An asparagine in the loop just beyond a helix lay at the heart of the site that a nanobody (VHH) was modelled to occupy on the target, ribosomal protein L7Ae/L30e/S12e/Gadd45. All structures and binding outcomes described here were computed, and none was measured experimentally.

Target sequence: MIKEDKIISMLGLAQKAGKIVSGELSVEKAVKSGNAKLLIIATDCSESTKKGYRDMAAYYNVEIYETFSKDQLGHCIGKVYRAALALTDSGFSNTVKKLLSS

Starting binder sequence: QVQLQESGGGLVQAGGSLRLSCAASERTSSFFGMGWFRQAPGREREFLAQIVWRDGYAYYAESVKDRTTISRDNAKNTVYLEMNNLNADDTGIYFCAARLPGEPRPVGEYDYWGQGTQVTVSS

The predicted pose of the binder on its target:
Amino acid sequence: MIKEDKIISMLGLAQKAGKIVSGELSVEKAVKSGNAKLLIIATDCSESTKKGYRDMAAYYNVEIYETFSKDQLGHCIGKVYRAALALTDSGFSNTVKKLLSS
Amino acid sequence: QVQLQESGGGLVQAGGSLRLSCAASERTSSFFGMGWFRQAPGREREFLAQIVWRDGYAYYAESVKDRTTISRDNAKNTVYLEMNNLNADDTGIYFCAARLPGEPRPVGEYDYWGQGTQVTVSS
């Protein structure tokens, strides 16, 4: 299984476990409350959207990766397009981070 | 323990620029980010800028964003601060700081601090 497939599969598992939030308001709340352990933002978001998420992540000491399309992020969690996902579990987050940085 | 060493402080003319550097004693790739703060006499320490180390994303305090640049050199484990159009209110001790990865927390919560370098703006 290639790295990208492993990441997508792990995101699907995290969603089934109730450890992903998506949607602009939900992601913002999770980051500001300290619940978001990792952010993933889509590569095909506008620069304005990316800046908003990156500023917030930088402010709150939340690691953020720009990877996958909006279509891929939505699909992996059983949704349509998603600009961003927040993982709220340290275990899933650490596993995904290892895959992203390898 | 991580040691941070600021340099580049001193006396600067009003309207001039400051250019500070801060070298870390160990690999900065283990940091979430590095930042700059300053403290004027009798005032609380003020956040100026942060750079996220992995991707170089810069975040600035609103009060200084128009005249301030933070940058990094990965090979030298060094973060830089440039600030233009200085005035007397910019006088103070400038501190370098480093953030480790960890639980989410607000900017201003840094794990390691330098001793600071004095910047004095003559008017």

Residues were numbered sequentially along each chain, without an antibody scheme. The binder's CDR2 met the target helix and the strand at Ile64 and Tyr65, CDR1 covered the loop around that asparagine, Asn61, and CDR3 reached from the helix end to target Lys37. Each replacement was made in the current lead, initially the starting design, and compared with it.

In the first trial, R99H in CDR3 made predicted binding much weaker. Binder Arg99 had hydrogen-bonded to the backbone of target Ala58 and rested against Asn61. Histidine was probably too short to reach that backbone, and the variant could not be placed reliably on the target.

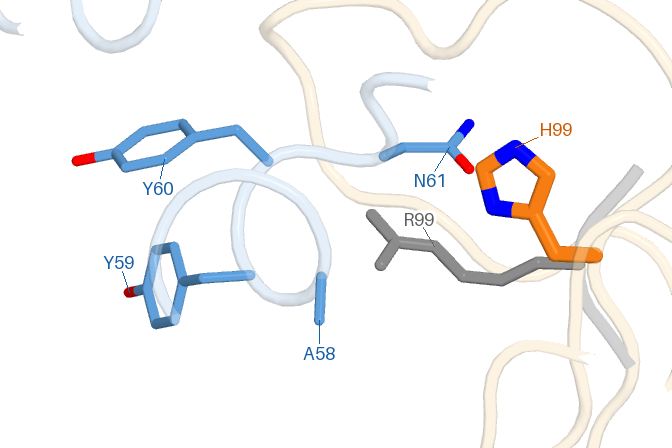
R99H is overlaid on the earlier pose, with the old side chain gray, the new one orange, and target Ala58, Tyr59, Tyr60 and Asn61 blue. Dashes in these pictures mark polar contacts in a single prediction; the discussion ignores those that don't recur across predictions.

The effect of G102P, also in CDR3, was to reduce predicted binding. Binder Gly102 had only grazed target Asn61, and the variant's position was uncertain. So light a contact explained little, although proline may have restricted a loop shape that glycine allowed.

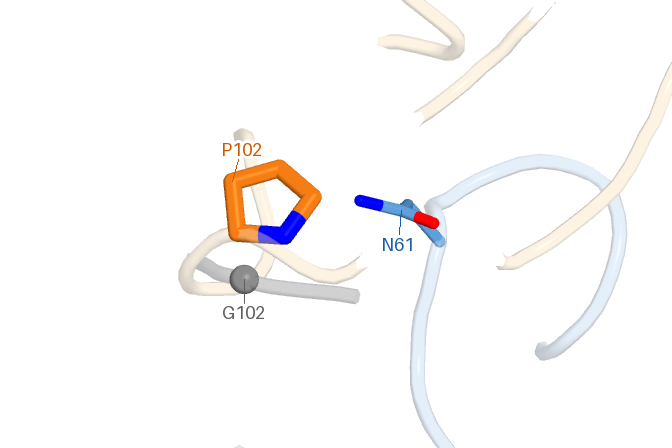
G102P is shown beside target Asn61.

With Y57M in CDR2, the binder was predicted to engage the target far less readily. Its Tyr57 had lain against target Arg54 and Asp55 and hydrogen-bonded to the aspartate. Methionine, which offers neither a flat ring nor a hydroxyl donor, yielded no dependable arrangement of the complex.

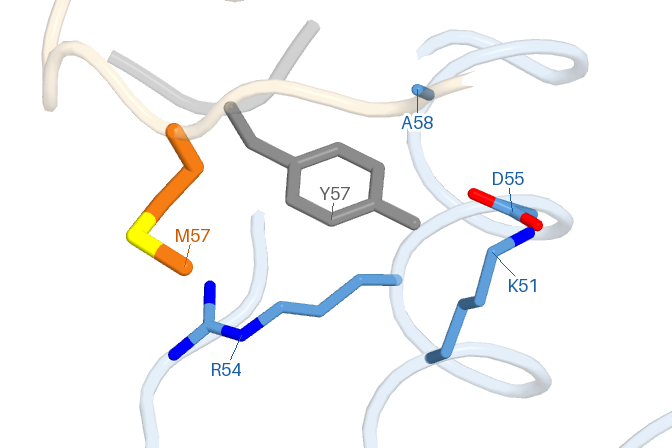
Y57M is shown with target Lys51, Arg54, Asp55 and Ala58.

Against the current lead, the CDR1 variant F32G lost heavily on predicted affinity. Binder Phe32 had covered target Ala58, Asn61, Val62 and Glu63, spanning helix and loop. Removing the ring presumably left that surface uncovered, and the binding mode became uncertain.

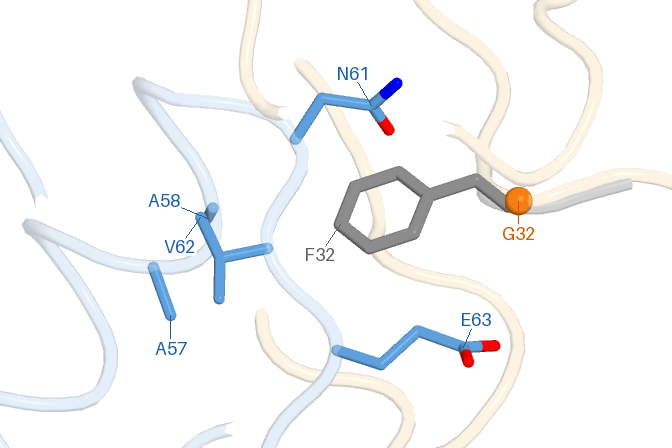
F32G is overlaid on the earlier pose near target Ala58, Asn61, Val62 and Glu63.

V107I in CDR3 made predicted binding stronger. Like valine, isoleucine formed a backbone-to-backbone hydrogen bond with target Tyr59 and leaned against that residue. The contacts were of the same kind, so the gain may have come from the extra carbon fitting the tyrosine more closely. This variant became the current lead.

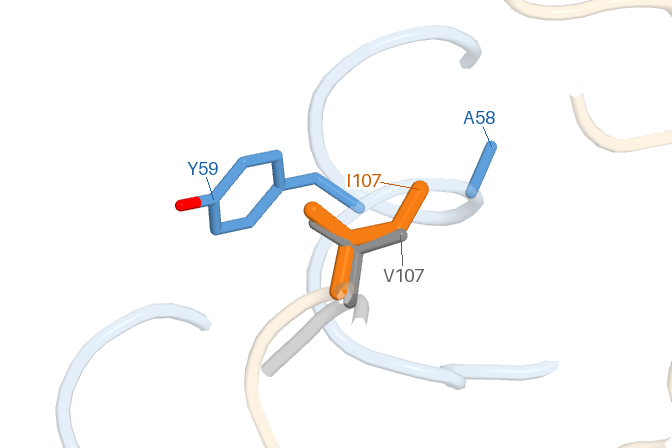
V107I is shown with target Ala58 and Tyr59.

The Y57N replacement sharply reduced predicted binding. The binder tyrosine's contacts with target Arg54 and Asp55 gave way to a complex with no trustworthy geometry. Asparagine can donate a hydrogen bond, but it probably lacked the reach and broad face of the ring.

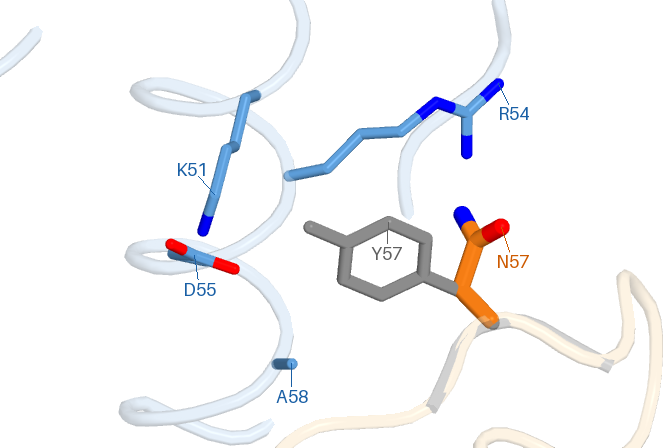
Y57N is overlaid on the earlier pose near target Lys51, Arg54, Asp55 and Ala58.

Carrying L100D in CDR3, the binder was expected to bind more readily. Position 100 hydrogen-bonded through its backbone to target Asn61 both before and after, while neighboring binder Arg99 gained a hydrogen bond to the same asparagine. The benefit therefore appeared indirect, perhaps because the carboxylate helped orient the arginine. L100D joined V107I in the current lead.

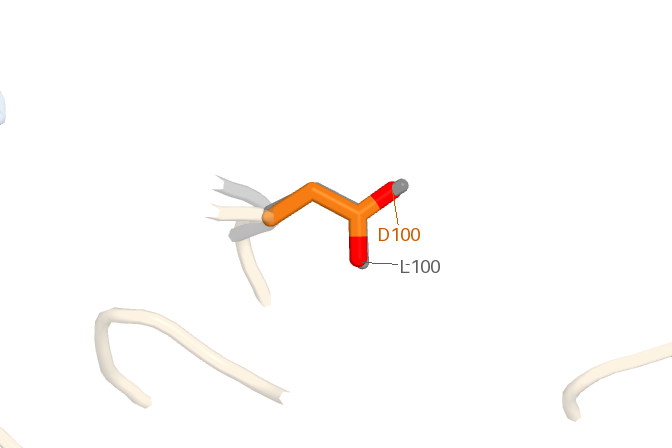
L100D is shown with no target residue near enough to be drawn.

Compared with that lead, W53I in CDR2 lost on predicted affinity. Neither side chain held a steady contact with the target, yet binder Arg99 lost its bond to the target Ala58 backbone, and binder Pro104 no longer rested on target Lys37. The tryptophan may have supported the binding loops, although direct contacts did not explain the result.

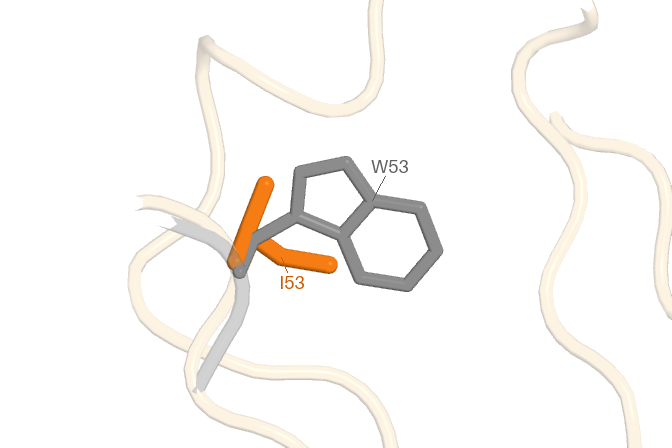
W53I is shown without target residues, none being close enough to draw.

D55L in CDR2 weakened predicted binding. Binder Asp55 had formed a salt bridge with target Arg54, whereas leucine only brushed target Ile64 and Glu66. Loss of the charge pair was the likely cause. The bond from binder Arg99 to target Asn61 also disappeared, as did the contact of binder Pro104 with target Lys37.

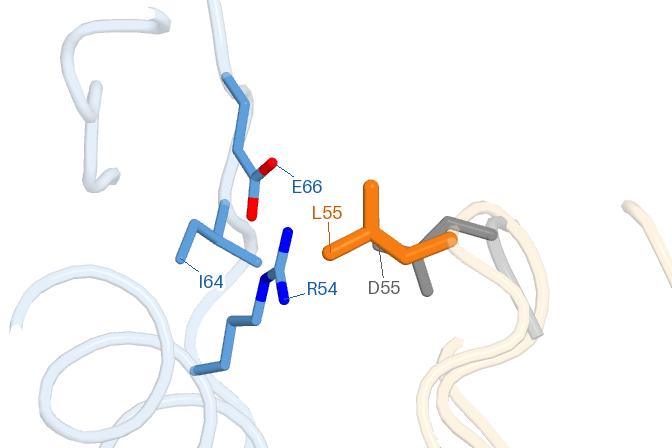
D55L is shown with target Arg54, Ile64 and Glu66.

Relative to the current lead, Y57H reduced computed binding. Histidine still lay against target Arg54 and hydrogen-bonded to target Asp55, but lost the tyrosine's packing against that aspartate. Binder Tyr59 and Pro104 also lost their packing with target Ala58 and Lys37, respectively, and binder Arg99 its bond to target Asn61. A smaller aromatic donor seemed to do only part of the tyrosine's work.

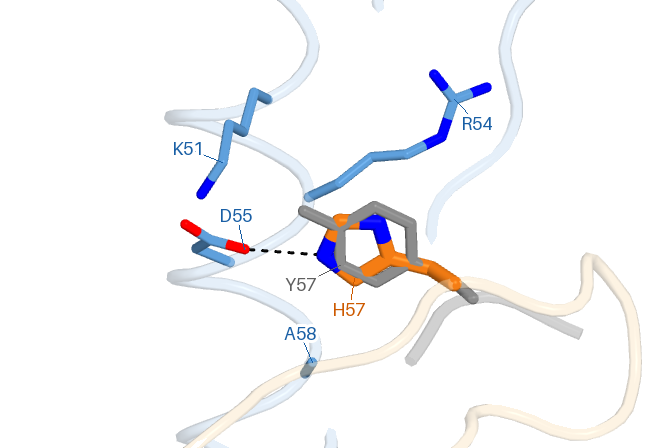
Y57H is shown with target Lys51, Arg54, Asp55 and Ala58.

With P106L in CDR3, the binder was predicted to bind much less readily. In the current lead, Pro106 sat against target Tyr59, while the leucine variant had no reliable placement. Leucine is also nonpolar, which suggested that the shape or rigidity of the proline ring mattered.

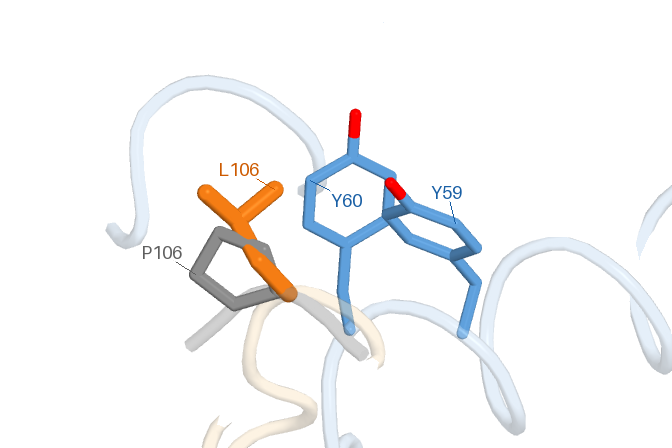
P106L is overlaid on the earlier pose near target Tyr59 and Tyr60.

R99H, now tested alongside V107I and L100D, lost by a wide margin on predicted affinity. Binder Arg99 by this stage hydrogen-bonded to target Asn61 and to the backbones of target Ala58 and Tyr59. Histidine again left the complex poorly defined, consistent with a need for a long side chain bearing several donors where a helix end exposes its carbonyls.

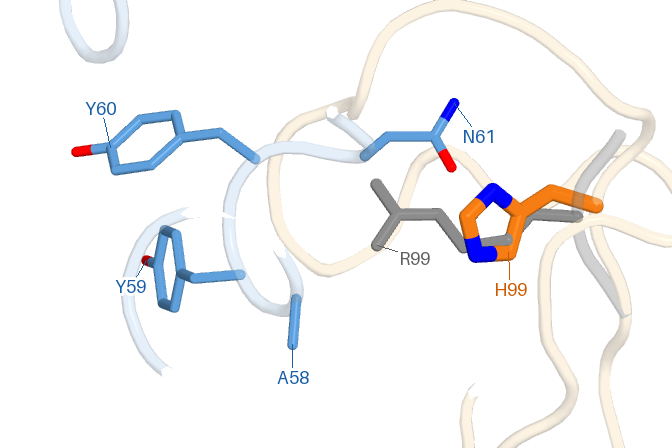
R99H is overlaid on the earlier pose near target Ala58, Tyr59, Tyr60 and Asn61.

F32A made modelled binding much weaker. Where phenylalanine had covered target Ala58 and Asn61 through Glu63, alanine only skimmed Asn61. Binder Arg99 lost its bond to that asparagine, and binder Pro104 and Pro106 their packing with target Lys37 and Tyr59. Together with F32G, this suggested that the ring both filled the interface and helped seat CDR3.

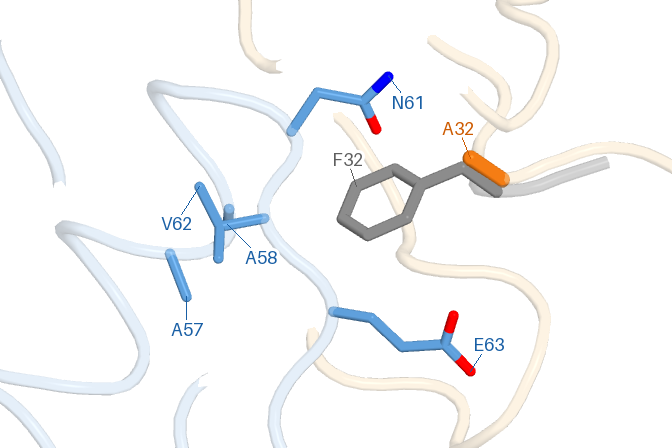
F32A is shown with target Ala57, Ala58, Asn61, Val62 and Glu63.

The effect of R54W in CDR2 was a large reduction in predicted binding. Tryptophan kept the arginine's contact with target Tyr65 but not its hydrogen bond to the target Ile64 backbone, and binder Pro104 came away from target Lys37. Aromatic bulk apparently could not substitute for a flexible donor reaching the strand.

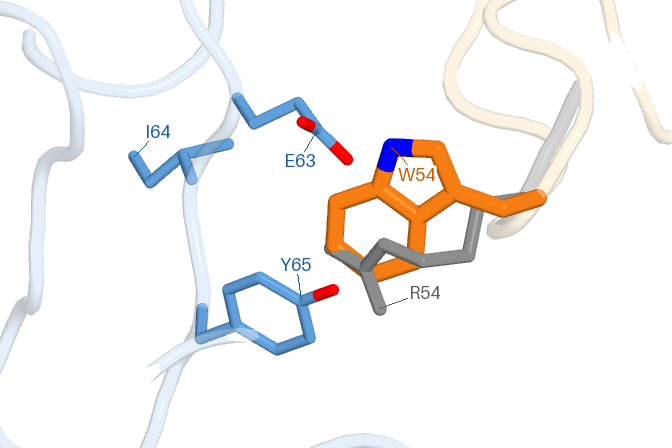
R54W is shown with target Glu63, Ile64 and Tyr65.

Bearing Y57V, the binder was expected to engage the target far less readily. No credible binding mode replaced the one in which tyrosine met target Arg54 and Asp55. Valine has neither a ring nor a side-chain donor, and of the replacements tried here only histidine, which has both, had escaped a large loss.

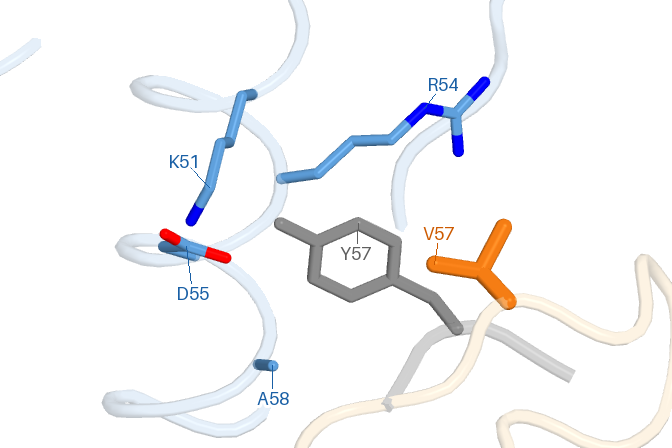
Y57V is overlaid on the earlier pose near target Lys51, Arg54, Asp55 and Ala58.

Against the current lead, E103Q in CDR3 fell far behind on predicted affinity. The salt bridge from binder Glu103 to target Lys37 became a hydrogen bond. Binder Tyr57 and Pro104 lost their packing with target Asp55 and Lys37, and binder Arg99 its bond to target Asn61. Because glutamine is nearly the same size as glutamate, the result pointed to the charge.

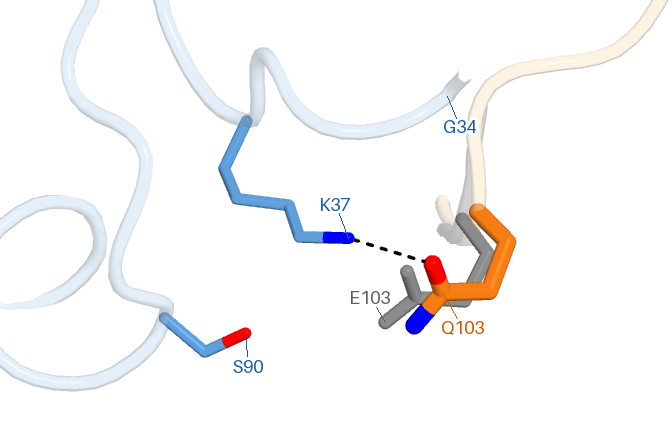
E103Q is shown with target Gly34, Lys37 and Ser90.

I107R made predicted binding much weaker. Arginine still lay against target Tyr59 and hydrogen-bonded to it, but the backbone-to-backbone bond was gone, as was the contact of binder Pro106 with that tyrosine. A long charged side chain probably disturbed a fit that suited compact, branched valine and isoleucine.

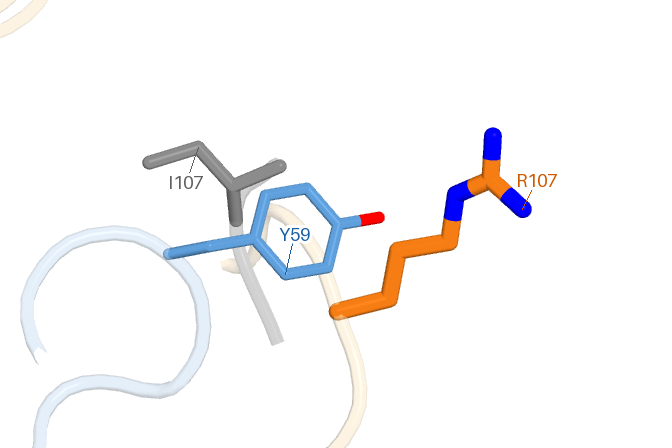
I107R is shown beside target Tyr59, with the old binder overlaid on the new pose.

The best design overall was L100D/V107I. It was predicted to bind far better than the starting design, and its interface was modelled with moderate confidence.

Final binder sequence: QVQLQESGGGLVQAGGSLRLSCAASERTSSFFGMGWFRQAPGREREFLAQIVWRDGYAYYAESVKDRTTISRDNAKNTVYLEMNNLNADDTGIYFCAARDPGEPRPIGEYDYWGQGTQVTVSS

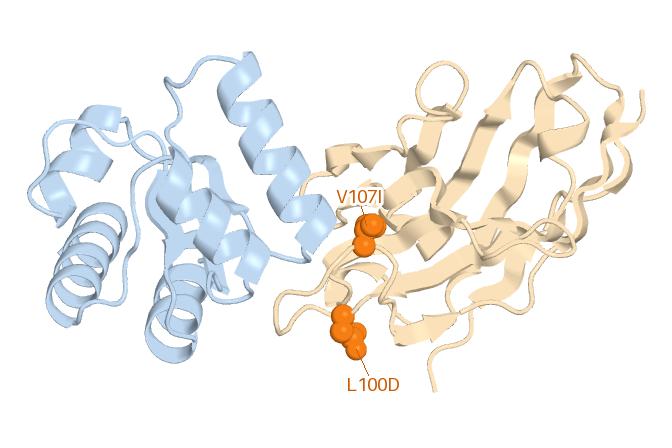
The whole final complex is shown with the target pale blue, the binder pale orange and the side chains that differ from the start as orange spheres.

Taken together, the predictions favored a binder that enclosed the end of the target helix and the following loop. This called for a large ring at binder position 32, arginine at 99 to bond with the target backbone and Asn61, and proline at 106 with a branched nonpolar residue at 107, preferably isoleucine, against target Tyr59. Aspartate was preferred to leucine at 100, apparently for indirect reasons. Around this core, the models favored binder Tyr57 as an aromatic donor to target Asp55, binder Arg54 as a donor to the target Ile64 backbone, and acidic residues at binder positions 55 and 103 opposite target Arg54 and Lys37. They argued against shrinking the rings, neutralizing either salt bridge, exchanging the interface arginines at 54 and 99 for aromatics, or placing arginine at 107. They also favored keeping binder Trp53 and Gly102, which may have shaped the loops while making little or no contact with the target.